User: The target is protein vraC from Staphylococcus: MQYYLKDGEERRTVTFQESDVQKYCLLFNIEFNGHVPTLMCAKLWPEFEIYKSFVKETLILKETYIKEINKLVTNEEYSAILRKISEKIIKNIVKYRYSLEINKNNYKCIYIEQEFIEVKR

The starting nanobody, numbered sequentially along its chain, is: EVQLVESGGGLVQAGGSLRLSCAASGFLDPFDFLYWYRQAPGKQRVVVASILFVTLKFYSNSVKGRFTISRDNAKNTVYLQMNSLKPEDTAVYYCARLVFSRSDFELHWGQGTQVTVSS

A model of the two together, with the target as the first chain:
């Protein structure tokens, strides 16, 4: 179920199908061990409405921070939360910060935080 | 649809350097996964370098410390700086973009550029 809890936040239930993870591992010469490679979480971004409305040609991704707290397991349900953390304007530059948090019930698993820059006229 | 065109290949002596370029014909999404693969004669294509989320870089053990991947978003271009080249680096080098769809993903390839390292 998809809904916003407050401005700039979107929640989704997600599952990493074992066949998709195996395909990813084969493609990139990673041994499959029942866990989801953390960077495969990139497949989640296009599923979020916030992402669809945010991505544009003027954006430059400046920085990505990734923290793996607990491993993701194939075929398990997780809660994915995409949040707009901040938007700051300095002269003609806008800095955006977004986070993606992947949790199972009360346990945190993956945290990704990214900073984007847009140069305005 | 975004097209990828590699350039910068050629013949070089062992110990030399080359810089490959991969120009995209359109917008490269900041979330795109971009790769350099190579295919030696009679072998399968294998990944040698990747750049994910613009800034996260990974290398195969055979090129680590010698090759550097980078991305210039303003030019929609990915580079591979290859230093200390060895004859075993001889291959066709391909730029690739991982494209996600609703239920699947696949690599979209450039046409490749030949690198030949002579001893």

Model: All structures and binding changes here are computational predictions, not measurements.

User: Which way does binding move with the nanobody swap Leu52 to Val?

Model: Upward: predicted binding improves, making this the best design so far. The starting nanobody has no reliable pose, whereas Val52 in CDR2 rests against target Leu39. A shorter hydrophobic side chain may fit better there.

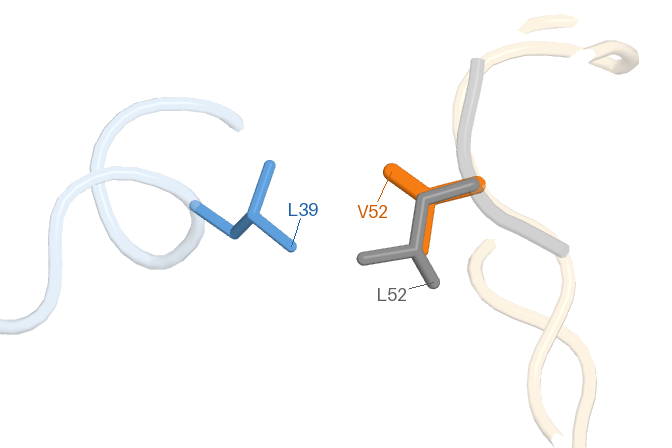
Leu52 to Val beside target Leu39, with the old side chain gray, the new one orange and the target blue. Throughout, dashed lines are the polar contacts of just the one model drawn; the discussion ignores those that don't recur across predictions.

User: What does Leu56 to Val do to binding?

Model: Decline, as modelled, so Leu56 stays. This CDR2 position trades target Thr64 for Leu39, which does not obviously explain the loss.

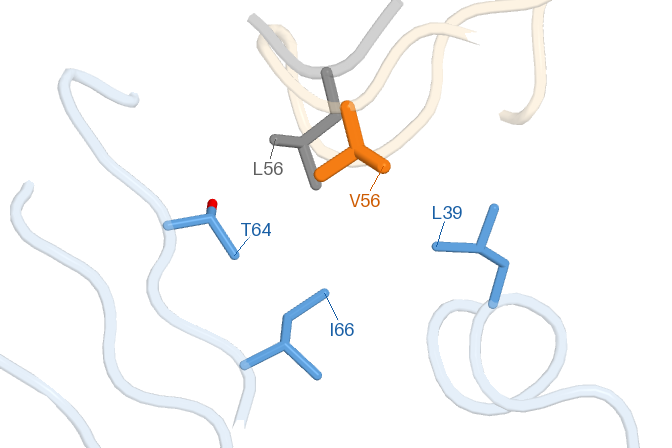
Leu56 to Val near target Leu39, Thr64 and Ile66.

User: Would Phe31 to Tyr with Phe33 to Ile bind any differently?

Model: Yes, more weakly in the prediction. In CDR1, Tyr31 keeps the aromatic contacts with target Trp45, Tyr51 and Phe116, loses Val55, and hydrogen-bonds to Trp45 and Gln114. Binder Phe33 lies against target Leu39 and Ala42, while Ile33 only grazes target Tyr24 and Leu39. Lost packing may outweigh the new bonds.

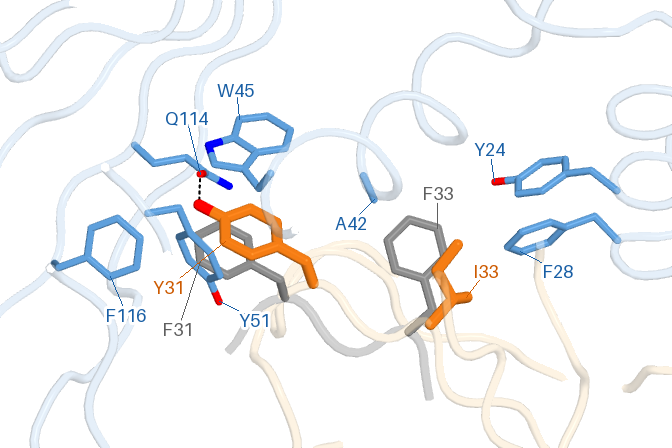
Phe31 to Tyr and Phe33 to Ile near target Tyr24, Trp45 and Gln114.

User: Does Phe53 to Leu weaken the interaction?

Model: Yes, the computed interaction weakens. The CDR2 ring meets target Leu39, Ala42 and Thr64, and with leucine no dependable pose emerges. This patch seems to need a broad side chain.

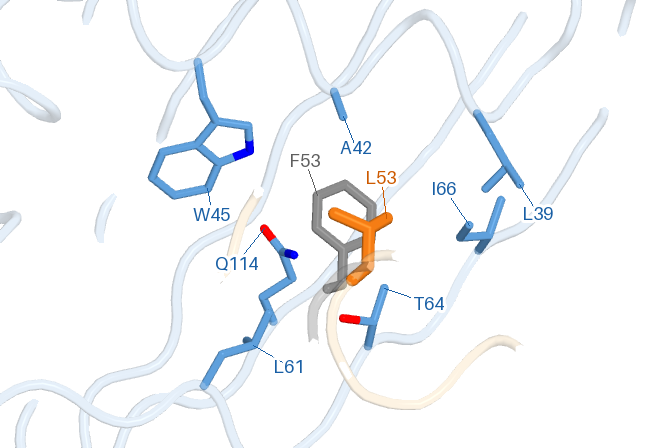
Phe53 to Leu near target Leu39, Ala42 and Thr64.

User: Which direction does binding take with Phe31 to Trp and Leu98 to Met?

Model: Downward: predicted binding deteriorates. Binder Phe31 sits among the target's aromatics, and Leu98 in CDR3 touches target Phe28. The candidate cannot be placed reliably, and neither swap can be singled out.

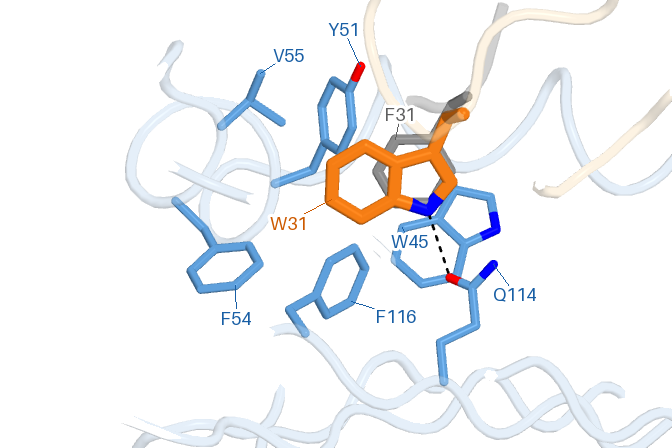
Phe31 to Trp near target Trp45, Tyr51 and Phe116.

User: What verdict describes Phe27 to Lys with Phe53 to Met?

Model: Decline is the prediction. Binder Phe27 in CDR1 lies along target Val55, Lys56 and Glu57. Replacing both rings with flexible chains leaves the pose uncertain, perhaps because flat packing surfaces disappear.

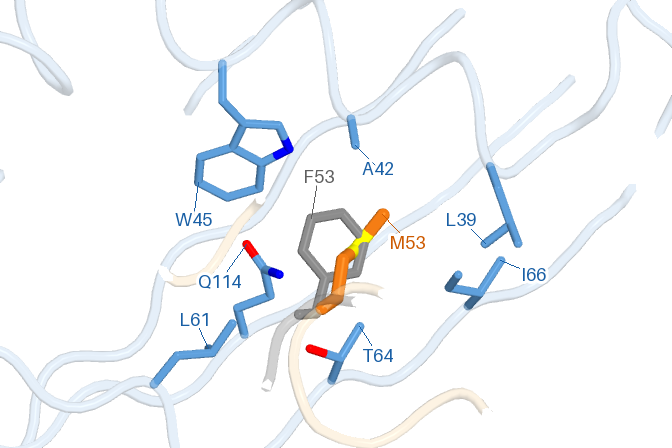
Phe53 to Met near target Leu39, Ala42 and Thr64.

User: Would Val54 to Ile change binding?

Model: Yes, it is expected to be far weaker. Val54 in CDR2 contacts target Leu61, and isoleucine yields no trustworthy pose. There may be no room for an extra carbon.

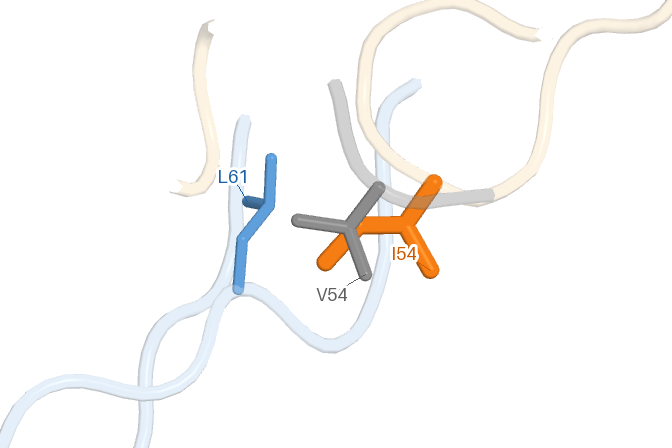
Val54 to Ile beside target Leu61.

User: Do Pro30 to Tyr and Arg102 to His weaken the interaction?

Model: Yes, the modelled interaction weakens. Pro30 in CDR1 touches target Leu61, and tyrosine adds target Val55, Leu59 and Phe116, plus hydrogen bonds to the target backbone. In CDR3, His102 removes a positive charge near target Lys52 but makes no lasting contact. These changes look helpful, so the loss is hard to explain, although binder Phe105 loses its backbone hydrogen bond to target Lys23.

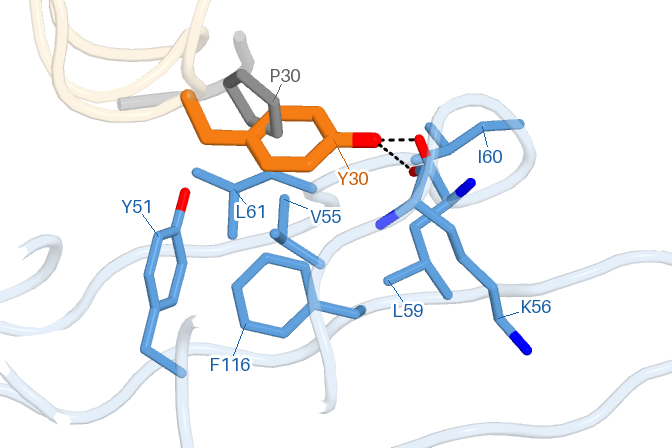
Pro30 to Tyr near target Val55, Leu59 and Leu61.

User: Which way does binding go with Leu56 to Val and Leu107 to Ile?

Model: Upward: predicted binding improves, and both swaps join Val52 in the best design so far. Val56 keeps target Thr64 and adds Leu39. In CDR3, Ile107 settles against target Leu27, which leucine only brushes. Since Val56 alone fares worse, Ile107 appears to make the difference in this pairing.

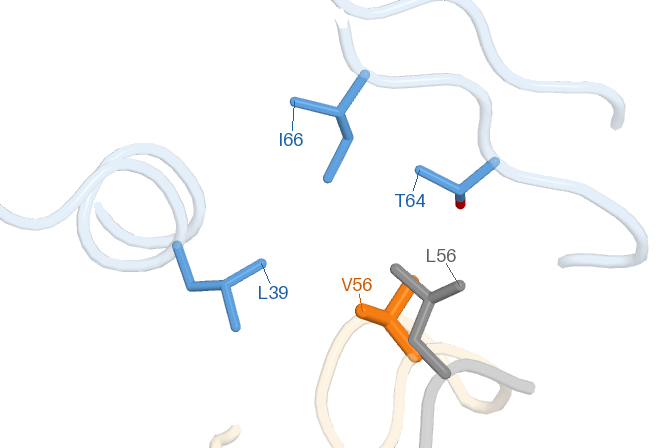
Leu56 to Val near target Leu39, Thr64 and Ile66.

User: What follows from Pro30 to Val with Ile107 to Leu?

Model: Decline, by the computation. Binder position 30 keeps target Leu61 but loses Val55, while position 107 shifts from target Leu27 to Phe28. That fits a preference for Ile107, though either swap could contribute.

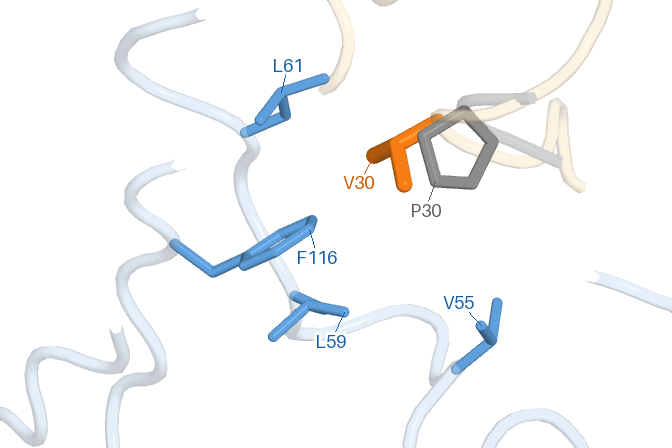
Pro30 to Val near target Val55 and Leu61.

User: Would Tyr35 to Gln with Val54 to Leu bind differently from the best design so far?

Model: Yes, far more weakly, as predicted. Tyr35 in CDR1 covers target Leu27 and Phe28, and binder Val54 meets target Leu61. The candidate has no convincing pose. Crowding at position 54 is again plausible, but glutamine also removes a ring.

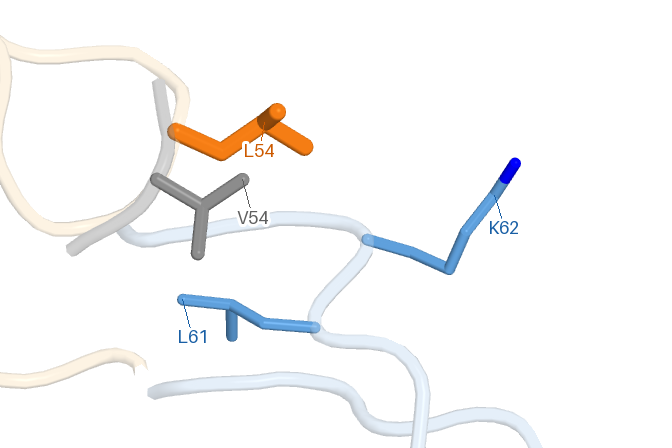
Val54 to Leu beside target Leu61 and Lys62.

User: Do Phe31 to Tyr and Ser103 to Asp weaken the interaction?

Model: Yes, the predicted weakening is large. Tyr31 hydrogen-bonds to target Gln114 but loses Val55, and neighboring CDR1 residues shed contacts. Position 103 in CDR3 skims target Asp20 either way, so aspartate might add repulsion.

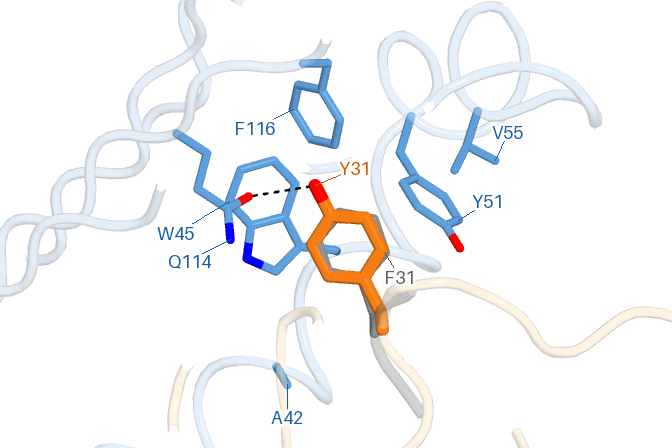
Phe31 to Tyr near target Trp45, Val55 and Gln114.

User: In which direction do Phe31 to Ile and Phe58 to Thr move binding?

Model: Upward: computed binding improves, and both are kept. Ile31 retains target Trp45 and Tyr51, exchanging Val55 and Phe116 for Pro46, while binder Phe53 gains target Trp45. Thr58 in CDR2 lightly touches target Leu39, where phenylalanine has no stable contact. A smaller residue 31 may let its neighbors settle, but the swaps are not separated.

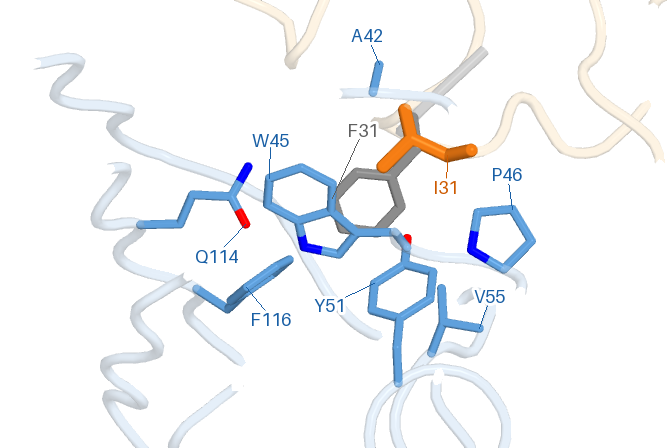
Phe31 to Ile near target Trp45, Pro46 and Tyr51.

User: What is the consequence of Val52 to Pro?

Model: Decline, and a steep one in the prediction. Both residues reach target Leu39, but other contacts rearrange: binder Phe33, Tyr35 and Phe53 lose target Phe28, Leu27 and Trp45, respectively. Proline's constrained backbone may distort CDR2.

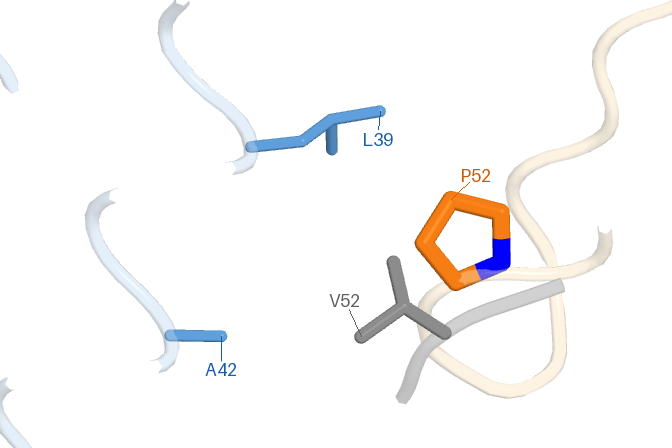
Val52 to Pro beside target Leu39 and Ala42.

User: Would Ile31 to Phe with Val52 to Leu bind any differently?

Model: Yes, modelled binding is far weaker. Phe31 regains target Val55 and Phe116 but loses Pro46, and Leu52 still meets target Leu39. Binder Phe33 and Tyr35 lose target Phe28 and Leu27, respectively, suggesting that the added bulk displaces them.

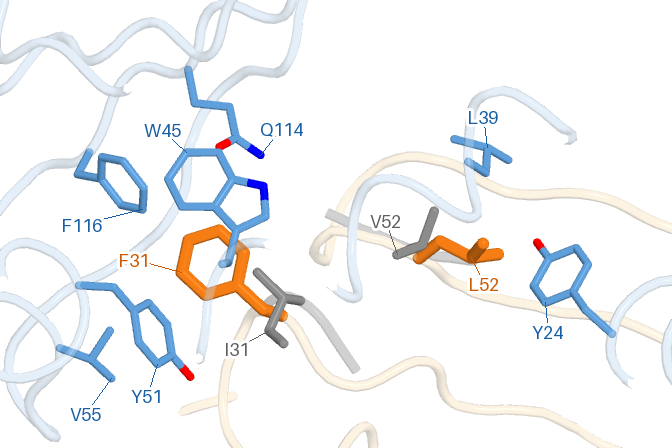
Ile31 to Phe and Val52 to Leu near target Leu39, Trp45 and Tyr51.

User: Do Phe53 to Ala and Phe105 to His weaken the interaction?

Model: Yes, the computed interaction weakens greatly. Binder Phe53 rests on target Ala42, Trp45 and Thr64, and Phe105 in CDR3 lies against target Lys23 and Tyr24. With both replaced, the pose becomes uncertain. Lost hydrophobic surface is a likely cause, in line with the other swaps at position 53, though each swap's share is unknown.

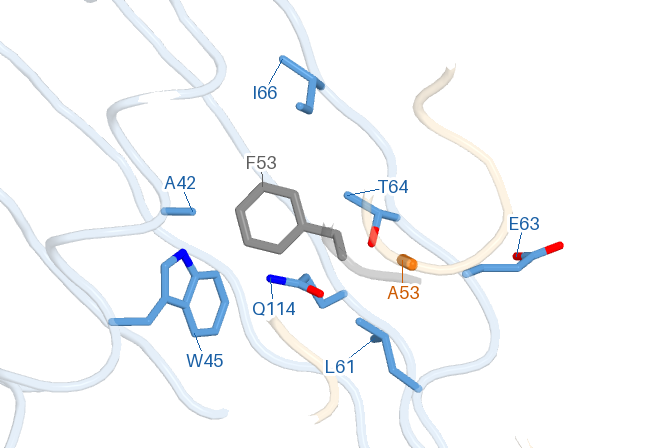
Phe53 to Ala near target Ala42, Trp45 and Thr64.

User: Which way does binding shift with Tyr35 to Pro and Asp104 to Asn?

Model: Upward: predicted binding improves, and both carry forward. Pro35 keeps target Phe28 and releases Leu27, whose backbone now hydrogen-bonds to binder framework Tyr37. Binder Ser50 also reaches target Phe28. In CDR3, Asn104 gives up a salt bridge to target Lys23 but ends a like-charge encounter with target Asp20. Repacking, charge relief or both could be responsible.

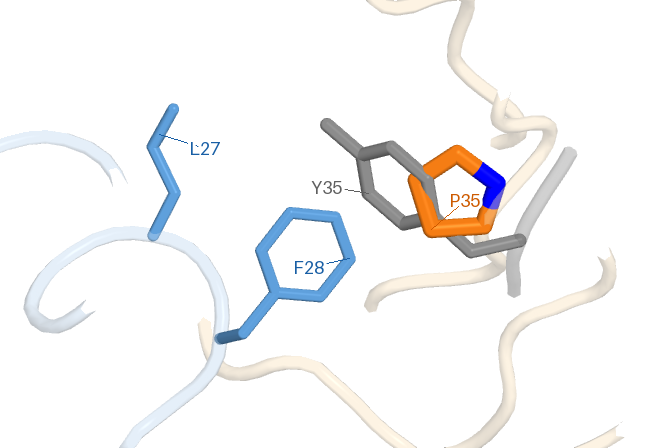
Tyr35 to Pro beside target Leu27 and Phe28.

User: Which candidate is best overall?

Model: The one with Ile31, Pro35, Val52, Val56, Thr58, Asn104 and Ile107, predicted to bind far better than the start: EVQLVESGGGLVQAGGSLRLSCAASGFLDPIDFLPWYRQAPGKQRVVVASIVFVTVKTYSNSVKGRFTISRDNAKNTVYLQMNSLKPEDTAVYYCARLVFSRSNFEIHWGQGTQVTVSS

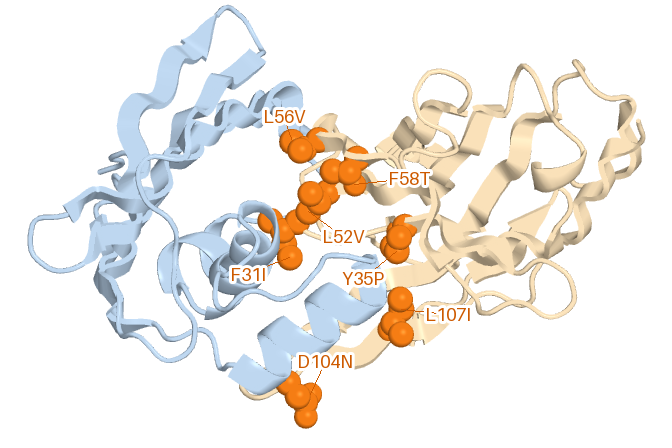
The final complex, with the target pale blue, the binder pale orange and side chains differing from the start as orange spheres.

User: What does this target want from a binder?

Model: The predictions favor a mostly hydrophobic surface of rings and compact side chains. Binder Phe27 lies along target Val55 to Glu57, Phe33 and Phe53 flank target Ala42, and Phe105 covers the target helix around Tyr24.

They favor valine at binder positions 52 and 54, against target Leu39 and Leu61, and Ile107 against target Leu27. Binder Ile31, beside target Trp45 and Tyr51, and Pro35, beside target Phe28, are supported only as parts of paired swaps.

They disfavor enlarging binder residue 54, removing the ring at 53, or placing leucine or proline at 52. Candidates with tyrosine at 30 or 31 fare worse despite new hydrogen bonds, suggesting that fit matters more than extra contacts.